# Design review: an antibody Fv against a Dam-replacing domain protein

The target is a bacterial Dam-replacing domain protein, or possibly one domain of it.

Target sequence: MLACEKTGRDSPSLRGWTVDVLNAVRRLGKSRFSLQELYESEEDLKALHPQNQNVRAKIRQQLQILRDLGLLDFISPGEYSVRN

Starting Fv: VH: QVQLQQSDAELVKPGASVKISCKASGYTFTSQAIHWVKQKPEQGLEWIGYIDPRSGEAKYNEKFKGKATLTADKSSSTAYMQLNSLTSEDSAVYFCKMVRPPYWGQGTTLTVSS VL: DIVMTQSQKFMSTSLGNRVSVTCKASQNLYDELAWFQQKPGQSPKTLIYSASTRFSGVPDRFTGSGSGTDFTLTINNVQSEDLAEYFCQQMYDSQLTFGGGTKLEIK

Modelled complex:
């Protein structure tokens, strides 16, 4: 007799900062973008993460994570390219 | 193991042009920009611009627009800086560099002598 | 333009002492600052990046600290080979700017 395992289907933590910043990058619709352009999504990201007190610092941290995941390159300080 | 190897020192006359090279190795050349920096004796460091070797696009310090032209050759993993209409004010050591992680070329001394 | 200021142009110390080189930025850099060492006739060598991350091969006696607008490079147990100029660079904006440098003399 096999027991059914319960899965975590309803976790609010599945939506994280990394996905939200990636979506903000994709909404720019550009293969190359500046940090200033991404900061235009600051209010949207604040709404998704209302407890964060330094959204811009978090955005920069998440861009480093996206680079490490192979999703973008750091061309130069404050300038990024989406990686195919 | 990242290395930025620059071309040899140059001695040129006023009004000439010079092309300084920066050959990169030890990383994927197209993954980030190569920056260029000027250092005069007893003076600070001054940013000239960068070249993005993936797109071929360059960005310049306003002071160097018209003076410097930045290019890259992906097939040889080499960035180039051409300096035009040289004067004695262009005599300096020129460095290429990466910023993240920060690596420096060994420098190329340019002497413009009448 | 981001202005980087190193208020002390010269510092003098003795072997084994601890010295601190400061760098102030005209705007918040968060942790986006690097420190370099340059000896006479040589290219700059990277010591610290991201404010406190030591570059590969750099001795532990070099430490970076600070964030925002105020940054410090600390050299513990100063050695004779530390005779050099030290300068900061902001890593925040693509228009790179540099501190004016601090020359360390060793008695």
């Amino acid at each position: 007799m096999l027991a059914c395992e319960k899965t975590g289907r309803d976790s609010p933590s599945l939506r994280g900062w990394t996905v939200d910043v990636l979506n903000a990058v994709r909404r720019l619709g550009k293969s190359r973008f500046s940090l200033q352009e991404l900061y235009e999504s600051e209010e949207d990201l604040k709404a998704l993460h209302p407890q964060n007190q330094n959204v811009r610092a978090k955005i920069r941290q998440q861009l480093q994570i996206l680079r490490d995941l192979g999703l973008l390159d750091f061309i130069s300080p404050g300038e990024y390219s989406v990686r195919n | 193991q990242v290395q930025l190897q620059q071309s040899d020192a140059e001695l040129v006359k006023p009004g000439a042009s010079v092309k300084i090279s920066c050959k990169a190795s030890g990383y994927t050349f197209t993954s980030q920009a190569i920056h260029w920096v000027k250092q005069k004796p007893e003076q600070g460091l001054e940013w000239i611009g960068y070249i993005d070797p993936r797109s071929g696009e360059a960005k310049y310090n306003e002071k160097f627009k018209g003076k410097a032209t930045l290019t890259a050759d992906k097939s040889s993993s080499t960035a180039y800086m051409q300096l035009n209409s040289l004067t004695s004010e262009d005599s300096a050591v020129y460095f290429c560099k990466m910023v993240r992680p920060p690596y420096w070329g060994q420098g190329t001394t340019l002497t413009v002598s009448s | 333009d981001i202005v980087m200021t190193q208020s002390q142009k010269f510092m003098s110390t003795s072997l084994g002492n601890r010295v601190s080189v400061t760098c102030k930025a005209s705007q918040n850099l968060y942790d986006e600052l690097a420190w370099f060492q340059q000896k006479p006739g040589q290219s700059p060598k990277t010591l610290i990046y991201s404010a406190s991350t030591r570059f590969s091969g750099v001795p532990d006696r070099f430490t970076g600290s600070g964030s925002g607008t105020d940054f410090t490079l600390t050299i513990n147990n100063v050695q004779s080979e530390d005779l050099a100029e030290y300068f900061c660079q902001q890593m925040y904006d693509s228009q790179l700017t540099f501190g004016g440098g601090t020359k360390l003399e060793i008695k």

The site combines helical residues, including R60, Q64 and R67, with R32 and a stretch of strands and loops from D73 to R83. Binder residues are marked VH or VL, and unmarked ones are the target's. Numbering is sequential along each chain, without an antibody scheme.

All structures and outcomes are computed, with no experimental confirmation. Each variant is built on and compared with the reference, the best design so far.

## 1. VL position 32

E to L at position 32 of VL, in CDR-L1, is predicted to bind worse. The mutation removes a negative charge, but neither design is placed reliably on the target, so contacts offer no explanation.

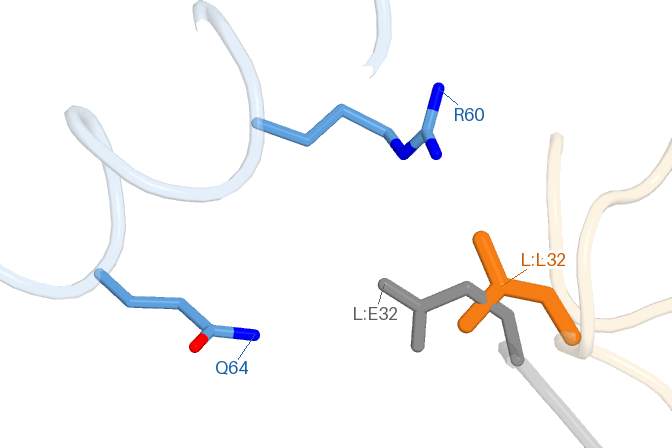
VL E (gray) to L (orange) at position 32, with target R60 and Q64 in blue. The close-ups each come from a single predicted structure, whose polar contacts are dashed; the text follows the consensus of the predictions, so the two can differ.

## 2. VL position 93

With D to E at position 93 of VL, in CDR-L3, predicted affinity increases, and the variant becomes the reference. The Fv now has a credible placement. The longer side chain only grazes P77, too little to explain the gain.

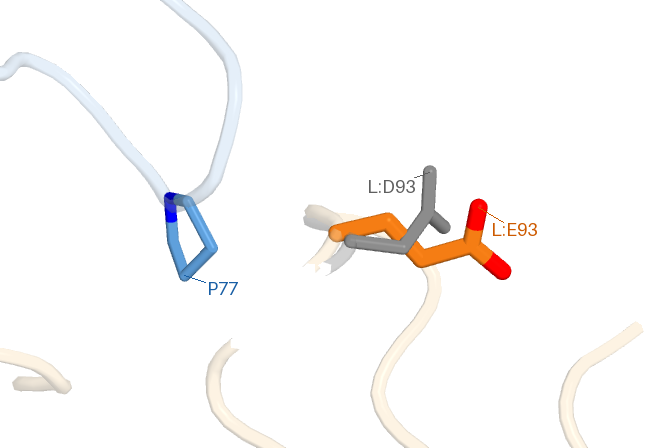
VL D to E at position 93, with target P77.

## 3. VL position 94

S to A at position 94 of VL reduces predicted binding. This CDR-L3 serine hydrogen-bonds to S76 and the P77 backbone. Losing its hydroxyl probably weakens that network, though the variant's placement is uncertain.

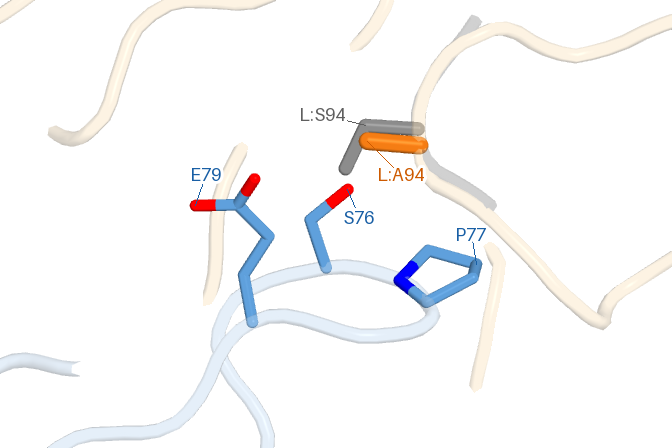
VL S to A at position 94, with target S76, P77 and E79.

## 4. VH position 32

Q to N at position 32 of VH, in CDR-H1, is predicted to bind worse. Glutamine rests against I75. The shorter asparagine may not reach the strand, but no dependable structure shows this.

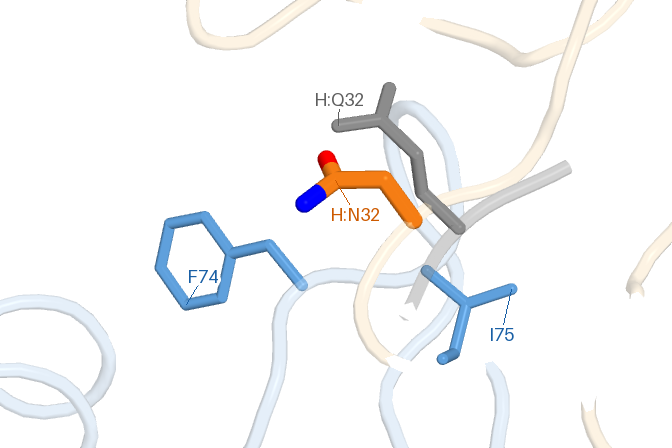
VH Q to N at position 32, with target F74 and I75.

## 5. VL position 30

After Y to D at position 30 of VL, predicted affinity decreases. The CDR-L1 tyrosine lies against A57 and R60, while the variant has no settled placement. Aspartate could complement R60, yet the ring's broad surface seems more useful here.

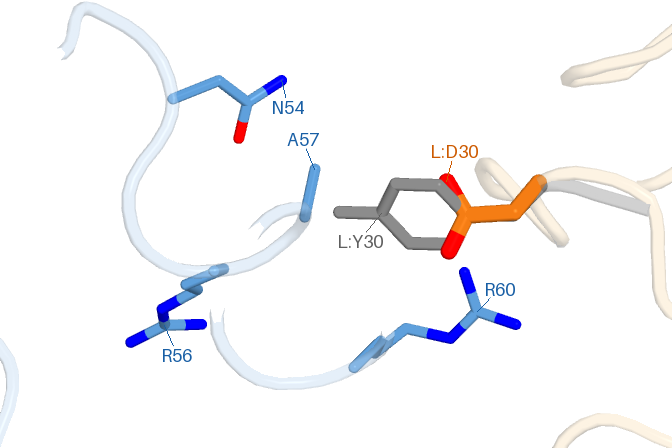
VL Y to D at position 30, overlaid on the reference pose, with target N54, R56, A57 and R60.

## 6. VH position 54 and VL position 93

R to E at position 54 of VH, with E to M at position 93 of VL, is predicted to bind far worse. The CDR-H2 arginine forms a salt bridge with D73 and a hydrogen bond to S81, whereas VL E93 only brushes P77. Repulsion from D73 is plausible, but the variant cannot be placed reliably and neither mutation is isolated.

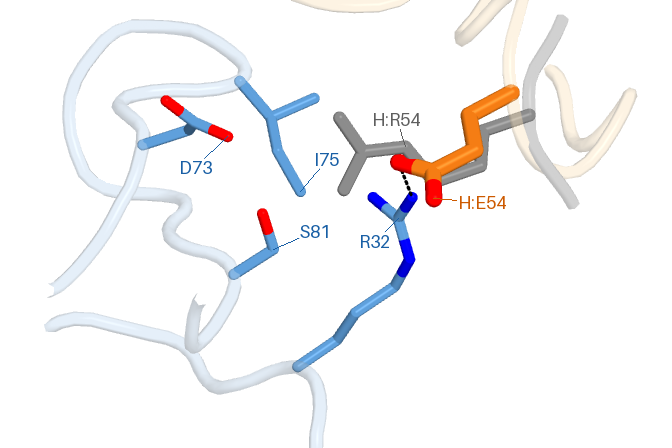
VH R to E at position 54, with target R32, D73, I75 and S81.

## 7. VL position 92

Y to D at position 92 of VL improves predicted binding and is carried forward. This CDR-L3 residue trades packing against L35 and a hydrogen bond to Y39 for a salt bridge with R60. VL D31 and VL E32 lose their own bridges to R60, and VH Y50 gains contact with E79. Pairing with R60 from here may seat the Fv more favorably.

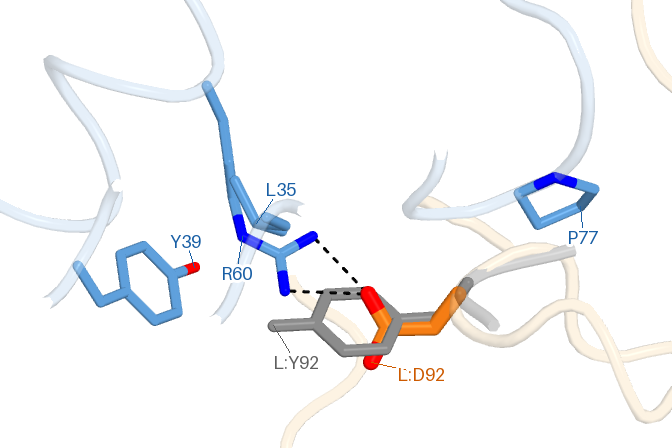
VL Y to D at position 92, with target L35, Y39, R60 and P77.

## 8. VH position 31

S to H at position 31 of VH leaves predicted binding about the same, so the reference stands. The CDR-H1 serine skims D73, F74 and I75. The larger histidine packs against D73 without evident benefit.

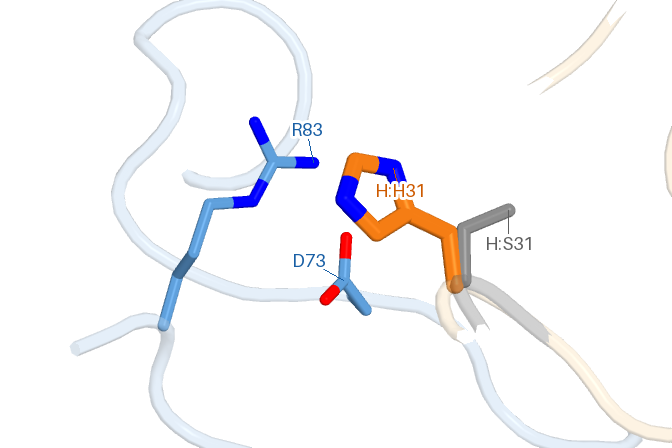
VH S to H at position 31, with target D73 and R83.

## 9. VH positions 31 and 52

When VH takes S to H at position 31 and D to F at position 52, predicted affinity decreases sharply. Histidine makes only glancing contact with D73, F74 and R83. In CDR-H2, phenylalanine keeps aspartate's contact with I75 but forfeits its salt bridge with R32, and VH Q32 leaves I75. Since histidine alone is neutral, replacing the aspartate is the likelier cause.

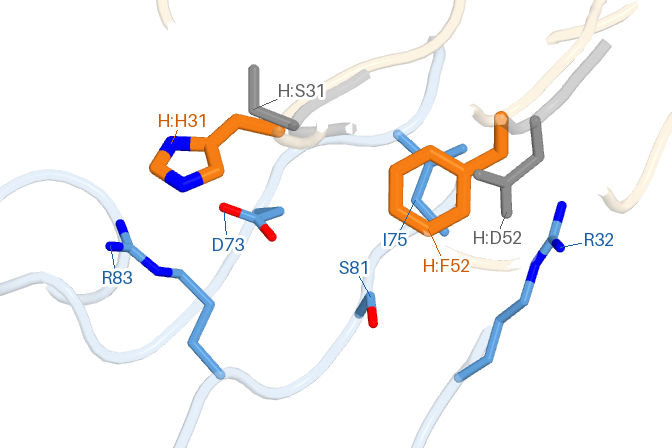
VH S to H at position 31 and D to F at position 52, with target R32, D73 and I75.

## 10. VH position 31 and VL position 91

S to H at position 31 of VH, with M to E at position 91 of VL, is predicted to bind better, and both enter the reference. Histidine again meets D73. VH Q32 moves from I75 to F74, VH V99 also gains F74, and the VH R100 backbone hydrogen-bonds to R67.

Comparison with variant 8 points to VL E91, at least alongside histidine. Like methionine, it merely grazes P77, so its effect may be indirect.

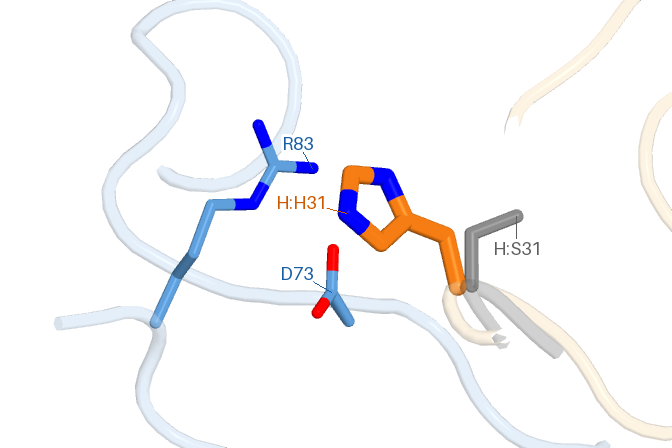
VH S to H at position 31, with target D73 and R83.

## 11. VH position 31

H to D at position 31 of VH reduces predicted binding. A carboxylate now sits near D73 in place of the packed ring, and the like charges probably repel. New packing between VH R54 and D73 does not make up for it.

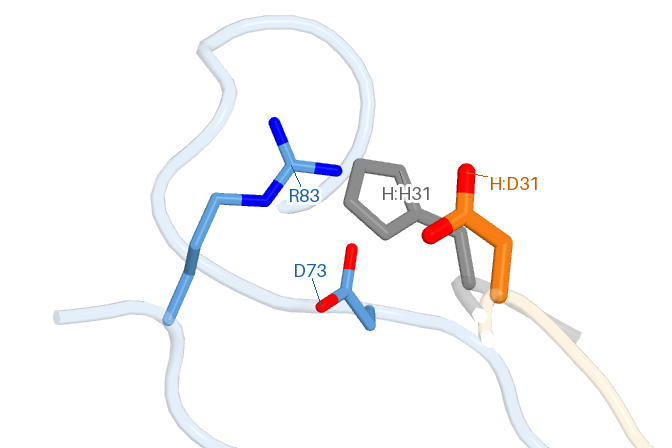
VH H to D at position 31, with target D73 and R83.

## 12. VH position 100 and VL position 53

With R to E at position 100 of VH and T to N at position 53 of VL, predicted binding is greatly reduced. In CDR-H3, glutamate removes a like charge beside R67, keeps the backbone bond and F74 contact, and adds a hydrogen bond to Q64. However, the Fv shifts, breaking the backbone pairing of VH A33 with I75, which may outweigh those gains. Neither residue at VL position 53 contacts the target consistently, but that mutation could still contribute.

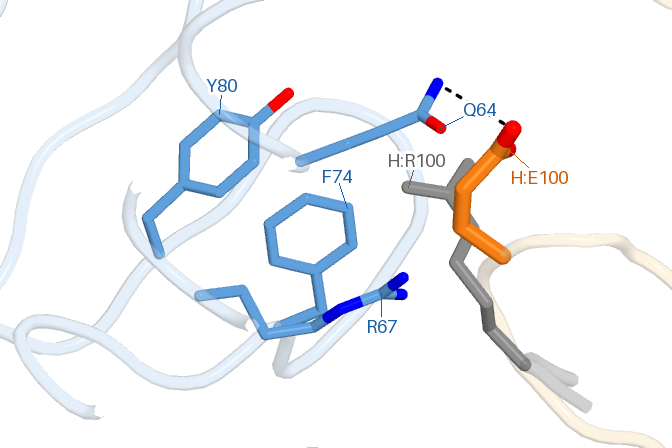
VH R to E at position 100, with target Q64, R67, F74 and Y80.

## 13. VH position 31 and VL position 92

Reverting H to S at position 31 of VH and D to Y at position 92 of VL decreases predicted affinity steeply. Serine gives up the D73 packing, tyrosine lies against R60 without a salt bridge, and VH R100 loses its bond to R67. Variants 7 and 8 suggest that the lost aspartate matters more.

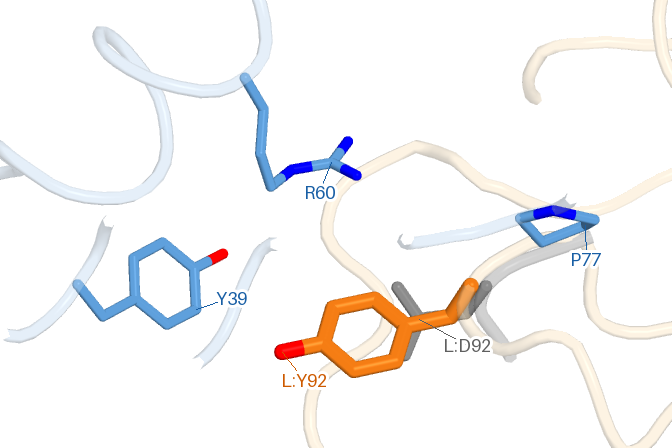
VL D to Y at position 92, with target Y39, R60 and P77.

## 14. VH position 54 and VL position 32

R to S at position 54 of VH, with E to Q at position 32 of VL, is predicted to bind much worse. Serine loses arginine's bonds to D73 and S81. VL E32 bridges to R60 again in this reference, whereas glutamine only brushes R60 and Q64. Either lost salt bridge could be responsible, as could reduced packing around F74.

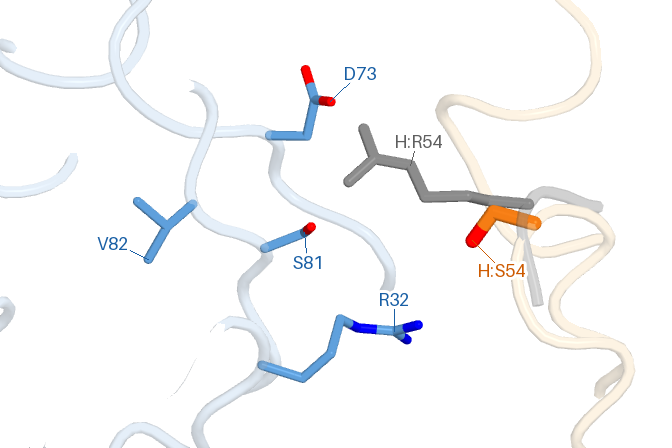
VH R to S at position 54, with target R32, D73, S81 and V82.

## 15. VH position 100

R to V at position 100 of VH greatly reduces predicted binding. Valine scarcely reaches R67, and the backbone bond disappears. F74 loses contact with this position, VH Q32 and VH V99. Arginine's long side chain may support the loop's fit despite the neighboring positive charge.

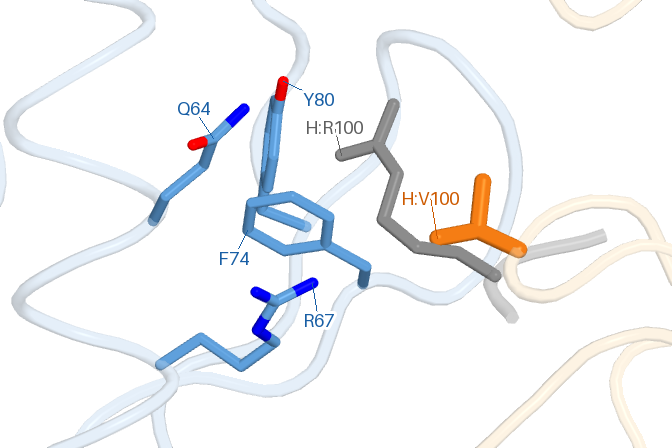
VH R to V at position 100, with target Q64, R67, F74 and Y80.

## The resulting design

Variant 10 is the overall best, carrying VH H31, VL E91, VL D92 and VL E93. It is predicted to bind far better than the start, with moderate confidence in the modelled interface.

Final Fv: VH: QVQLQQSDAELVKPGASVKISCKASGYTFTHQAIHWVKQKPEQGLEWIGYIDPRSGEAKYNEKFKGKATLTADKSSSTAYMQLNSLTSEDSAVYFCKMVRPPYWGQGTTLTVSS VL: DIVMTQSQKFMSTSLGNRVSVTCKASQNLYDELAWFQQKPGQSPKTLIYSASTRFSGVPDRFTGSGSGTDFTLTINNVQSEDLAEYFCQQEDESQLTFGGGTKLEIK

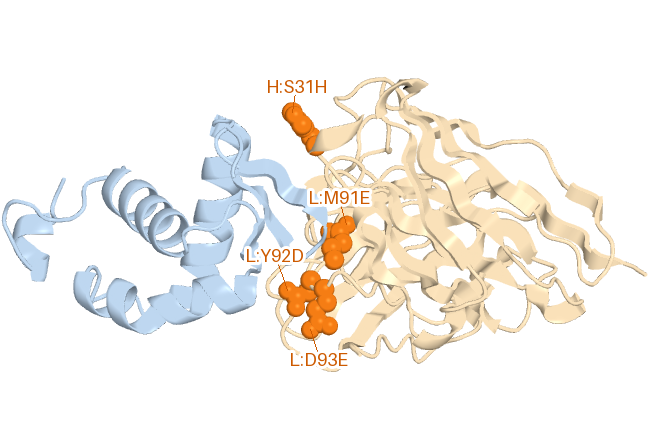
The final complex, with the target pale blue, the binder pale orange and the mutated side chains as orange spheres.

## What the target wants

The predictions favor complementary charges: VL D92 and VL E32 at R60, VH D52 at R32, and VH R54 at D73. VH K59 also pairs with E79, though it is untested.

They also favor a hydroxyl at VL position 94, an aromatic ring at VL position 30, and the long side chains of VH Q32 and VH R100 against F74, with VH A33 backbone-paired to I75. Glutamate is preferred at VL positions 91 and 93, for unclear reasons.

The predictions argue against placing acids beside D73, removing the charged partners of R32 or D73, and shortening the side chains around F74.